The target is an IS200-family transposase.

Target sequence: MSLKIEGSLPSFENSFHFHAIAKYRSKVFSPEIAERTEALLFEKSKELGWTIVEFAADEDHIHFLIKSDSEPSQIAHRLFGYSSFALRKEFPELKELNKNQFWASEQCNCISNKSHYDNTVAYIKRHQKV

Starting antibody Fv, numbered sequentially along each chain: VH: EVQLVQSGAEVKKPGESLRISCKGSGYDFTNYFISWVRQMPGKGLEWMGRIYPGKSYINYSPSFQGHVTLSADKSISTAYLQWSSLKASDTAIYYCARGGTFMALGFASWGQGTLVTVSS VL: DIQMTQSPSSLSASVGDRVTITCRASQSVISLFNWYQQKPGKAPKLLIYAADTLESGVPSRFSGRLSGTDFTLTISSLQPEDFATYYCQQSYPIPRTFGQGTKVEIK

Here is the predicted structure of the unmutated complex.
């Protein structure tokens, strides 16, 4: 648990930019693992009534923009808890690296206005480079 | 605008080699999977495999593993589907396709298809 | 591998009819299912992704629903341009798999 929250609530259109780094900054995101991470976050978000707007992964971290009426800490808890468990279960190499926890560092930026929202979308799109 | 433009129709004999192409434009070619989908005459759609050109990462459907080769040339934004020895049962239309915003979801962009006819 | 069983294989309907096509997954999977429309001589066109989300530019008469292992595509009021073949697809895990298709024909 290491969520850092920046910005003010309520956020613009219930929007949050999350950034998460894999434990030990391990370069874990192959195209397959990035795709599965995206799928896991999308599926859990849909189950909870939340909308992922954009997603990107790099070698050791992910970014996504999400719309949710929940608190950022609850969003992080549900998404990163679920994805940590599922990824370690499905990919033995990840289980061996991080027995108890996959995500080391989690940050949330509360979106402040439309310009911030649009810039965040553009930023995430530029970093879809796994 | 995302576009996938495929090479033209081919007429071949069994045992011949063939490589067909799919050129992507309007996006960063290296950041998306390109899938290949077969449609045999009068039949449905079959996913053959995919390539992530940025890392030359390839997955094959078990049904096509060892029967075709996927490759890409990043410098000209082109993906390839290749046979070393065609069979009559390879007669089909072959599509390339790319996902939309999310990799794990549907194919939002499709090539126009390449008809491959293999007959004696 | 996940098998997708699509039904019916064909149907005849009139303009204005409500049409429902069902796709059943061989395993309990979640919302990573898509629907495509294909007209003769054309590439497939994505209609619905994630079970129930309309692709941009797709008319609102198309809808998708997940209920248990059944994925349904509904056309609320069939239009002349909707006569085509429809395919469901599961997109994860690989290999991606399609249903056999449903041909919708004019009555």
């Amino acid at each position: 648990m290491s969520l850092k929250i920046e910005g003010s609530l309520p956020s613009f259109e219930n929007s949050f930019h999350f950034h998460a780094i894999a434990k030990y900054r391990s370069k874990v995101f192959s195209p397959e693992i990035a795709e599965r991470t995206e799928a896991l976050l999308f599926e859990k978000s849909k189950e909870l009534g939340w909308t992922i707007v954009e997603f990107a992964a790099d070698e050791d971290h992910i970014h996504f923009l999400i719309k949710s009426d929940s608190e950022p800490s609850q969003i992080a808890h549900r998404l990163f808890g679920y994805s940590s468990f599922a990824l370690r279960k499905e990919f033995p190499e990840l289980k061996e690296l991080n027995k108890n926890q996959f995500w080391a560092s989690e940050q949330c930026n509360c979106i402040s206005n439309k310009s911030h929202y649009d810039n965040t979308v553009a930023y995430i799109k530029r970093h879809q480079k796994v | 605008e995302v576009q996938l433009v495929q090479s033209g129709a081919e007429v071949k004999k069994p045992g011949e080699s063939l490589r067909i192409s799919c050129k992507g434009s309007g996006y960063d070619f290296t950041n998306y999977f390109i899938s290949w989908v077969r449609q045999m005459p009068g039949k449905g759609l079959e996913w053959m495999g995919r390539i992530y050109p940025g890392k030359s990462y390839i997955n094959y459907s078990p049904s096509f593993q060892g029967h075709v080769t996927l490759s890409a040339d990043k410098s000209i934004s082109t993906a390839y589907l290749q046979w070393s020895s065609l069979k009559a049962s390879d007669t089909a239309i072959y599509y390339c396709a790319r996902g939309g915003t999310f990799m794990a979801l549907g194919f939002a962009s499709w090539g126009q298809g390449t008809l491959v006819t293999v007959s004696s | 591998d996940i098998q997708m069983t699509q039904s019916p294989s064909s149907l005849s309907a009139s303009v204005g009819d409500r049409v429902t096509i069902t796709c059943r997954a061989s395993q309990s999977v979640i919302s990573l299912f898509n629907w495509y429309q294909q007209k003769p001589g054309k590439a497939p066109k994505l209609l619905i992704y994630a079970a129930d989300t309309l692709e941009s530019g797709v008319p609102s008469r198309f809808s998708g629903r997940l209920s248990g292992t059944d994925f349904t595509l509904t056309i609320s009021s069939l239009q002349p341009e909707d006569f085509a073949t429809y395919y469901c697809q599961q997109s994860y895990p690989i290999p991606r798999t399609f249903g056999q298709g449903t041909k919708v024909e004019i009555k």

All structures and outcomes here are computed predictions, with no measured affinities behind them.

## Design 1

Do heavy-chain Gly99Glu and Ala104His send predicted binding up, down, or leave it flat?

Result: Sharply down. In the parent, the starting design, these CDR-H3 residues are small: Gly99 makes no steady contact, while Ala104 touches target Ala39 and hydrogen-bonds through its backbone to Glu38. The variant cannot be placed reliably, so crowding is only a guess.

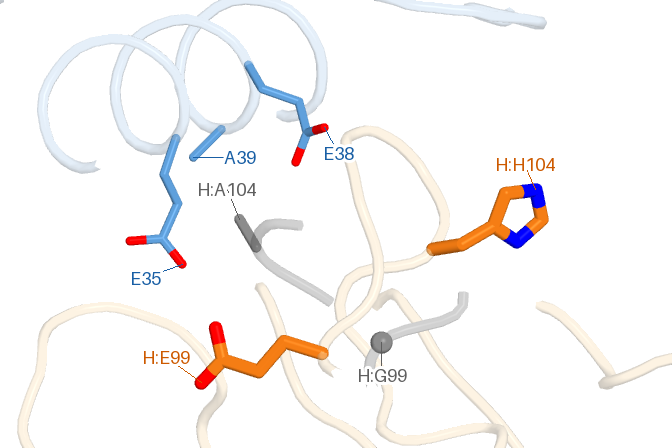
Heavy-chain Gly99Glu and Ala104His overlaid on the parent's pose near Glu35, Glu38 and Ala39, with old side chains gray, new ones orange and target residues blue. The close-ups each come from a single predicted structure, whose polar contacts are dashed; only those that persist from model to model count as bonds in the text.

## Design 2

Would heavy-chain Tyr57His with light-chain Thr53Ile and Ile94Pro compromise the modelled hold?

Result: Unlikely; it probably tightens, and all three carry forward. His57 in CDR-H2 preserves tyrosine's contacts with target Pro31 and Glu32, hydrogen bond included, while Ile53 and Pro94 only graze the target. New hydrogen bonds join heavy-chain Asn59 to target Glu32 and the light-chain Ala50 backbone to target Lys46, perhaps outweighing light-chain Arg96's lost salt bridge.

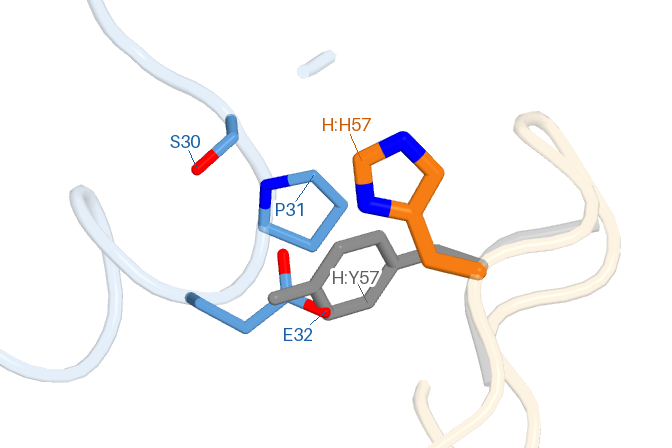
Heavy-chain Tyr57His beside target Ser30, Pro31 and Glu32.

## Design 3

Are heavy-chain Phe33Leu and Leu105Phe with light-chain Asp52Ser enhancing, neutral, or detrimental to predicted affinity?

Result: Strongly detrimental. In the parent, Phe33 meets target Pro31, Leu105 meets Phe42, and Asp52 pairs with Lys46. Serine cannot form that salt bridge, but without a trustworthy pose the cause stays open.

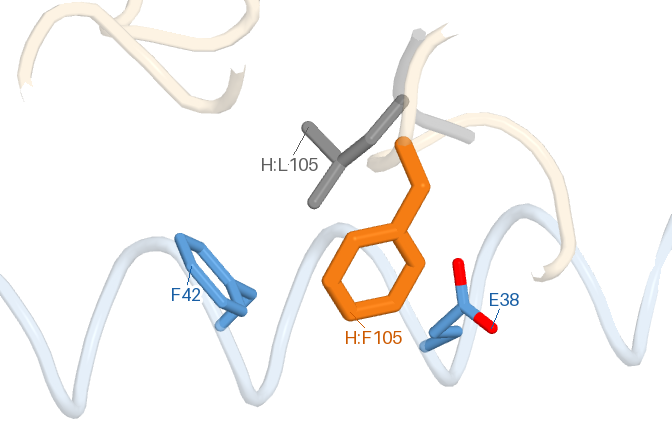
Heavy-chain Leu105Phe overlaid on the parent's pose near target Glu38 and Phe42.

## Design 4

Do heavy-chain Phe33Lys and Tyr52Asp leave the target bound more firmly in the model?

Result: No, far less firmly. Both rings rested against target Pro31; their charged replacements only brush Val130, and the antibody shifts. This nonpolar patch seems to favor rings over charges.

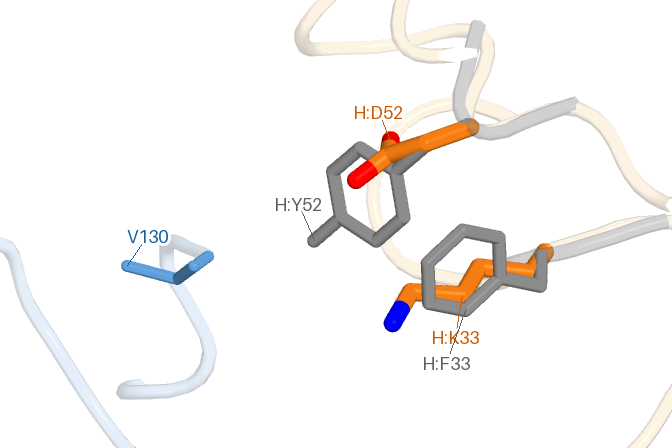
Heavy-chain Phe33Lys and Tyr52Asp near target Val130, with the parent overlaid on the new pose.

## Design 5

Which way does predicted binding move with heavy-chain Met103Gln and light-chain Ile30Gln?

Result: Up, and both are kept. Gln103 gives up methionine's contacts with target Ala34 and Glu35 but retains the backbone hydrogen bond to Glu38. Gln30 in CDR-L1 still touches target Glu43, and neighboring light-chain Ser31 gains hydrogen bonds to it. A more polar loop plausibly suits that acid, though neither change is tested alone.

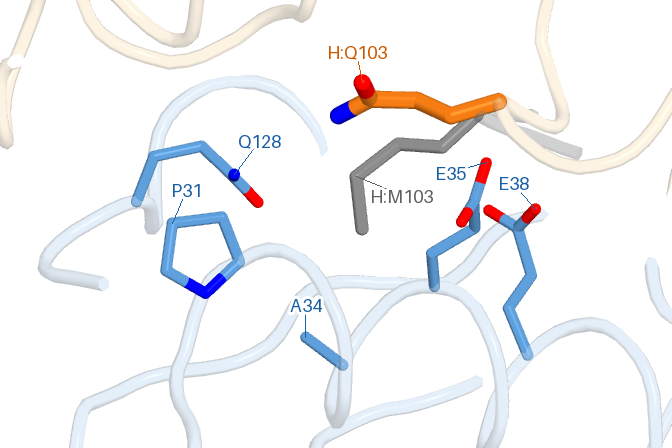
Heavy-chain Met103Gln among target Pro31, Ala34, Glu35, Glu38 and Gln128.

## Design 6

Are heavy-chain Asn31Trp and Tyr52His expected to loosen the antibody's grip?

Result: No; it probably tightens, and this becomes the parent. Trp31 in CDR-H1 trades a hydrogen bond to target Gln128 for broad contact with Gln128, Lys129 and Val130. His52 keeps tyrosine's contacts with target Pro31 and Val130 and adds a hydrogen bond to the Val130 backbone. Together they appear to secure the target's C-terminal tail.

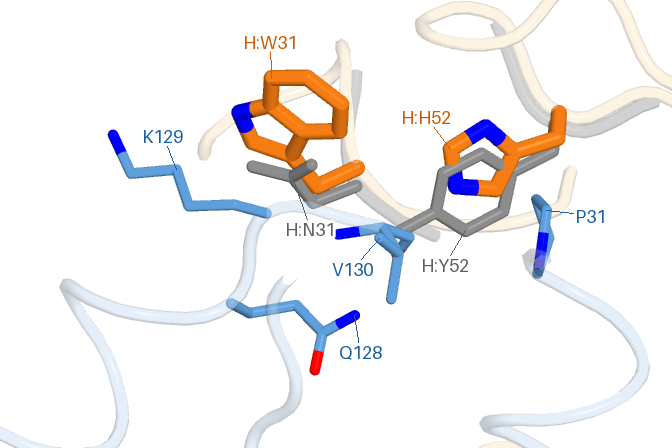
Heavy-chain Asn31Trp and Tyr52His against target Pro31, Gln128, Lys129 and Val130.

## Design 7

How would you classify the predicted effect of heavy-chain His52Tyr and Phe102Ala?

Result: Strongly detrimental. Phe102 in CDR-H3 spans target Glu38, Phe42, Ile52 and Phe55; alanine reaches only the first two. Tyr52 loses hold of target Val130, and the pose moves. Since earlier parents tolerate tyrosine there, the lost hydrophobic anchor is the likelier cause.

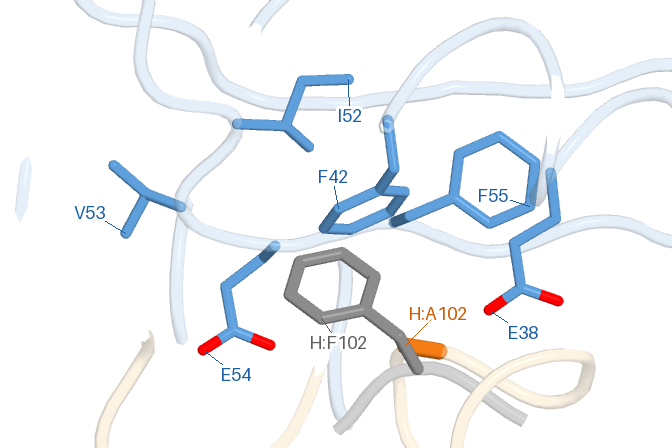
Heavy-chain Phe102Ala facing target Glu38, Phe42 and Ile52 through Phe55.

## Design 8

Is the target predicted to be held more firmly with light-chain Leu32Asp and Ile53Phe?

Result: No, much less firmly, and no dependable pose emerges. The parent's Leu32 lies against target Ala39 and Glu43, where aspartate might be repelled. Ile53 only skims target Phe42, and the bulkier ring's effect is unknown.

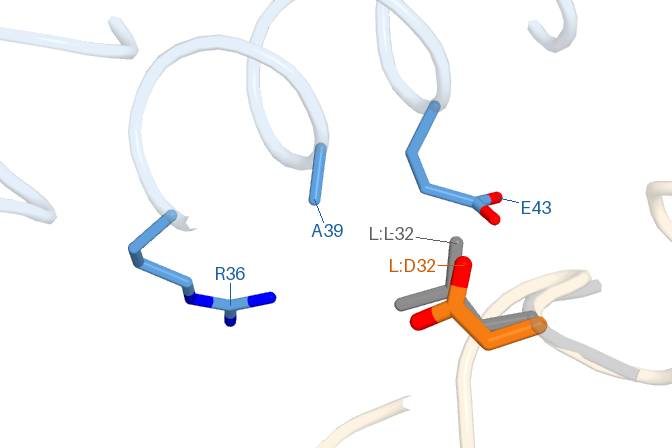
Light-chain Leu32Asp overlaid on the parent's pose near target Arg36, Ala39 and Glu43.

## Design 9

Up, down, or flat: what do heavy-chain Arg50Lys and Phe102Tyr do to computed binding?

Result: Down. Lys50 keeps the salt bridge to target Glu35. Tyr102 gains a hydrogen bond to the target's Ile52 backbone but loses Phe55. A hydroxyl may suit this oily patch poorly, though the lysine could also contribute.

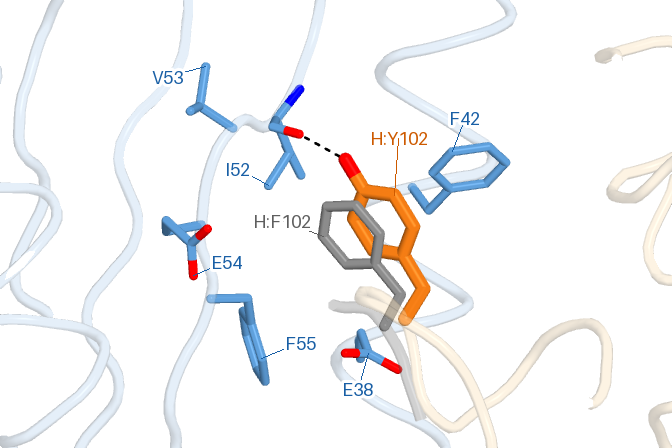
Heavy-chain Phe102Tyr facing target Glu38, Phe42 and Ile52 through Phe55.

## Design 10

Would heavy-chain Phe102Trp and light-chain Tyr92Gly weaken the predicted hold?

Result: Yes, greatly. Tryptophan retains phenylalanine's partners, but Gly92 in CDR-L3 surrenders the ring that lay against target Glu35 and Arg36. Heavy-chain contacts with target Val130 also vanish. The missing tyrosine may matter, or the larger tryptophan may disturb the fit.

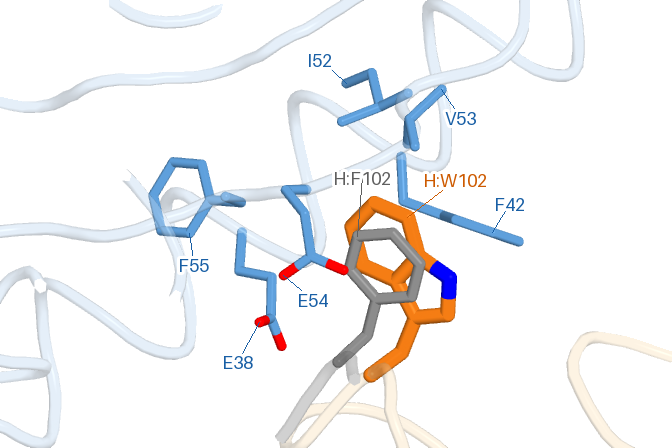
Heavy-chain Phe102Trp facing target Glu38, Phe42 and Ile52 through Phe55.

## Design 11

Do heavy-chain Phe102Pro and light-chain Tyr92Arg enhance, preserve, or harm modelled affinity?

Result: They harm it severely. Proline falls short of target Ile52 and Phe55. Arg92 finds a salt bridge to target Glu90 but sits near the like charge of Arg36. Lost packing and repulsion may both count.

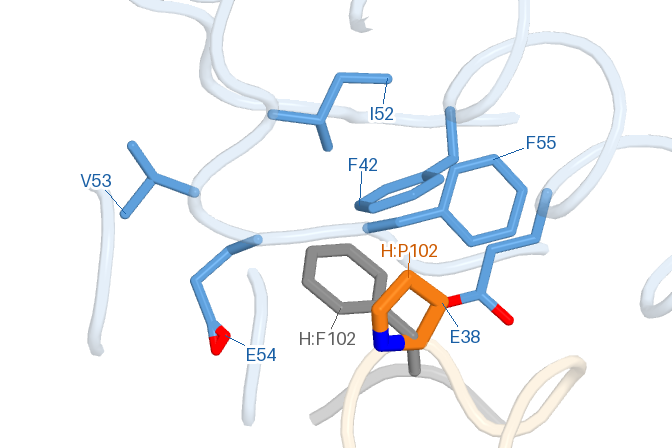
Heavy-chain Phe102Pro facing target Glu38, Phe42 and Ile52 through Phe55.

## Design 12

With heavy-chain Ala104Tyr and light-chain Ala50Val, is predicted binding firmer than the parent's?

Result: No, far weaker. Tyr104 keeps the backbone bond to target Glu38 and reaches Ala34, Glu35 and Val130, but leaves Ala39. Val50 merely grazes target Phe42, which alanine met closely, and heavy-chain Trp31 loses target Val130. Extra bulk may upset a snug fit.

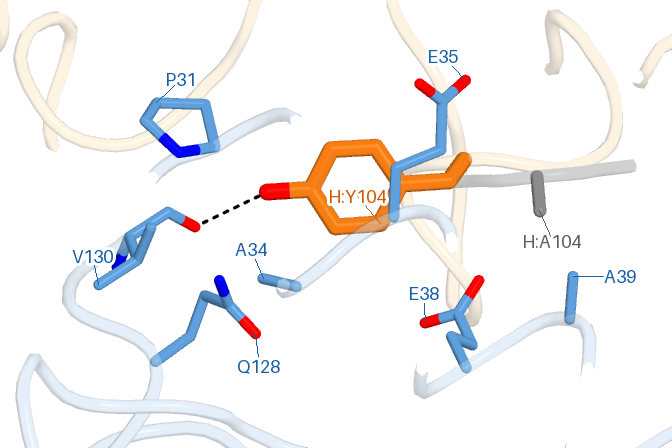
Heavy-chain Ala104Tyr among target Pro31, Ala34, Glu35, Glu38, Ala39, Gln128 and Val130.

## Design 13

Does computed binding rise, fall, or stay flat with heavy-chain Phe102Gly and light-chain Arg96Ile?

Result: It falls steeply. Glycine offers only a backbone hydrogen bond to target Glu38, and the antibody settles differently. Ile96 loses arginine's faint touch on target Glu35, so the missing phenylalanine ring probably matters more.

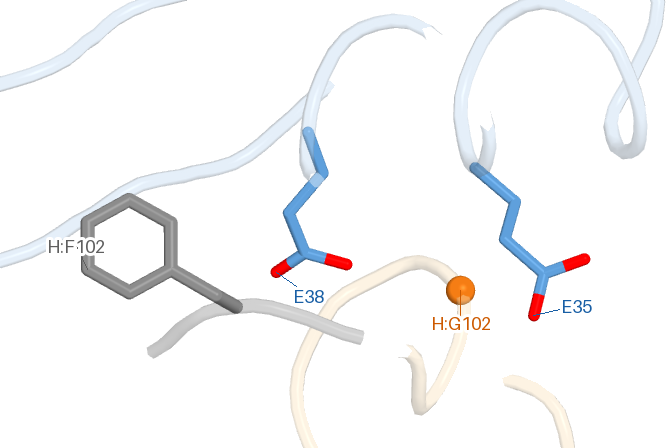
Heavy-chain Phe102Gly near target Glu35 and Glu38, with the parent overlaid on the new pose.

## Design 14

Might heavy-chain Arg50Asp and light-chain Leu32Ile compromise the hold in the model?

Result: Yes, severely, leaving no credible pose. Aspartate replaces target Glu35's salt-bridge partner with a like charge, a plausible cause. Isoleucine's different branching could also fit less well against target Ala39 and Glu43.

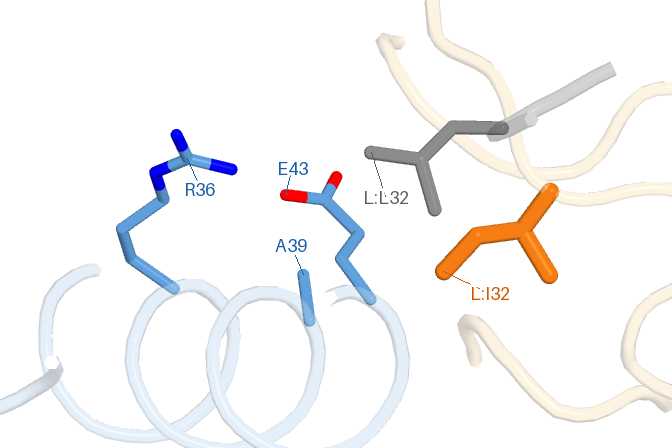
Light-chain Leu32Ile near target Arg36, Ala39 and Glu43.

## Design 15

For predicted affinity, are heavy-chain Thr101Lys and Leu105Arg with light-chain Tyr92Phe enhancing, neutral, or detrimental?

Result: Strongly detrimental. Where threonine made only glancing contact, Lys101 gains a salt bridge to target Glu54 and a hydrogen bond to the Val53 backbone. Arg105 still meets target Phe42, bringing charge to a nonpolar contact, and Phe92 keeps Arg36 but loses Glu35. These contacts do not clearly explain so large a drop.

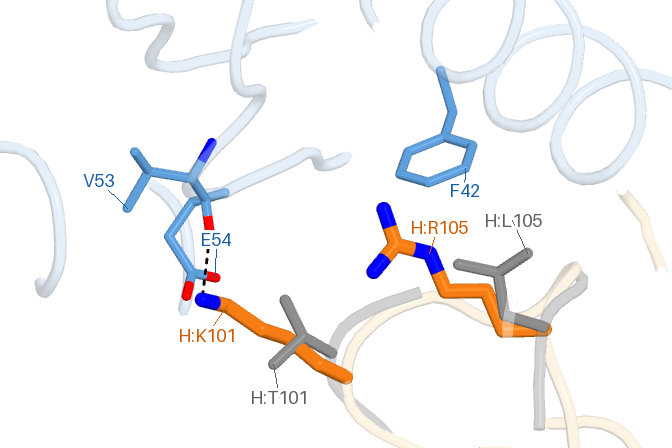
Heavy-chain Thr101Lys and Leu105Arg near target Phe42, Val53 and Glu54.

## Design 16

Do light-chain Leu32Gly and Asp52Phe give a firmer predicted grip than the parent?

Result: No, a weaker one. Gly32 loses target Ala39 and scarcely reaches Glu43, while Phe52 forfeits the salt bridge to Lys46. Neighboring light-chain Gln30 and Ser31 shed contacts too, suggesting this edge of the interface loosens.

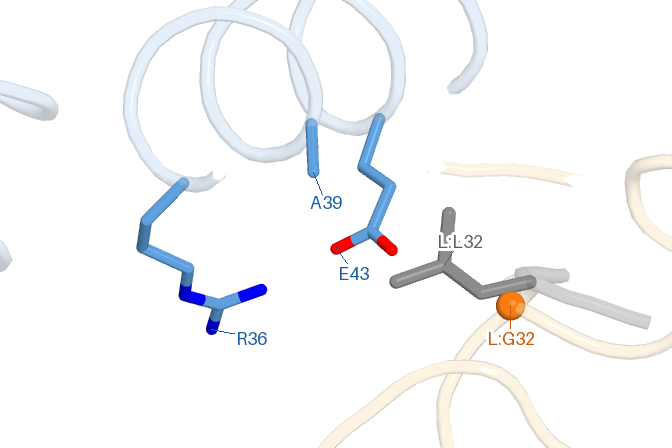
Light-chain Leu32Gly near target Arg36, Ala39 and Glu43.

## What the predictions favor

Design 6 is the best overall, predicted to bind far better than the start, with a confidently modelled interface. It carries heavy-chain Asn31Trp, Tyr52His, Tyr57His and Met103Gln, and light-chain Ile30Gln, Thr53Ile and Ile94Pro.

Final sequence: VH: EVQLVQSGAEVKKPGESLRISCKGSGYDFTWYFISWVRQMPGKGLEWMGRIHPGKSHINYSPSFQGHVTLSADKSISTAYLQWSSLKASDTAIYYCARGGTFQALGFASWGQGTLVTVSS VL: DIQMTQSPSSLSASVGDRVTITCRASQSVQSLFNWYQQKPGKAPKLLIYAADILESGVPSRFSGRLSGTDFTLTISSLQPEDFATYYCQQSYPPPRTFGQGTKVEIK

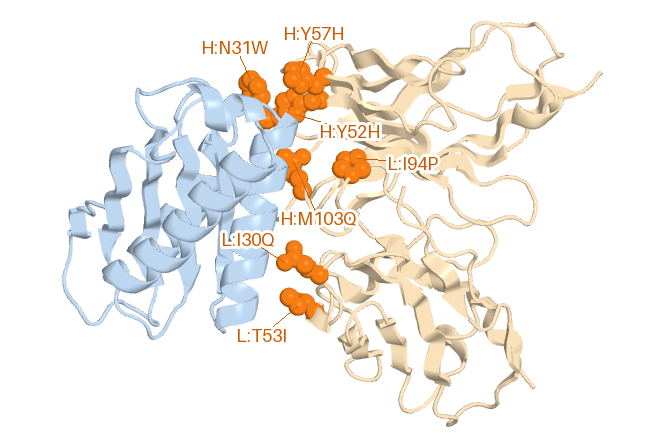
The final complex, target pale blue and antibody pale orange, with side chains that differ from the start as orange spheres.

Because changes come in groups, each position's preference is an inference. On the heavy chain, the predictions favor Phe102 against target Phe42, Ile52 and Phe55, with nonpolar Leu105 alongside. Small Ala104 fits by target Ala39, and the backbones of heavy-chain 103 and 104 bond to target Glu38. Rings at heavy-chain 31, 33, 52 and 57 cover target Pro31, Glu32 and the tail, while positive Arg50 pairs with target Glu35.

On the light chain, they favor polar Gln30 and Ser31 beside target Glu43, Leu32 over target Ala39, acidic Asp52 opposite target Lys46, and Tyr92 against target Glu35 and Arg36.

They disfavor replacing heavy-chain Phe102, enlarging heavy-chain Ala104, putting charges against target Pro31 or Phe42, and placing like charges beside target Glu35, Arg36 or Glu43.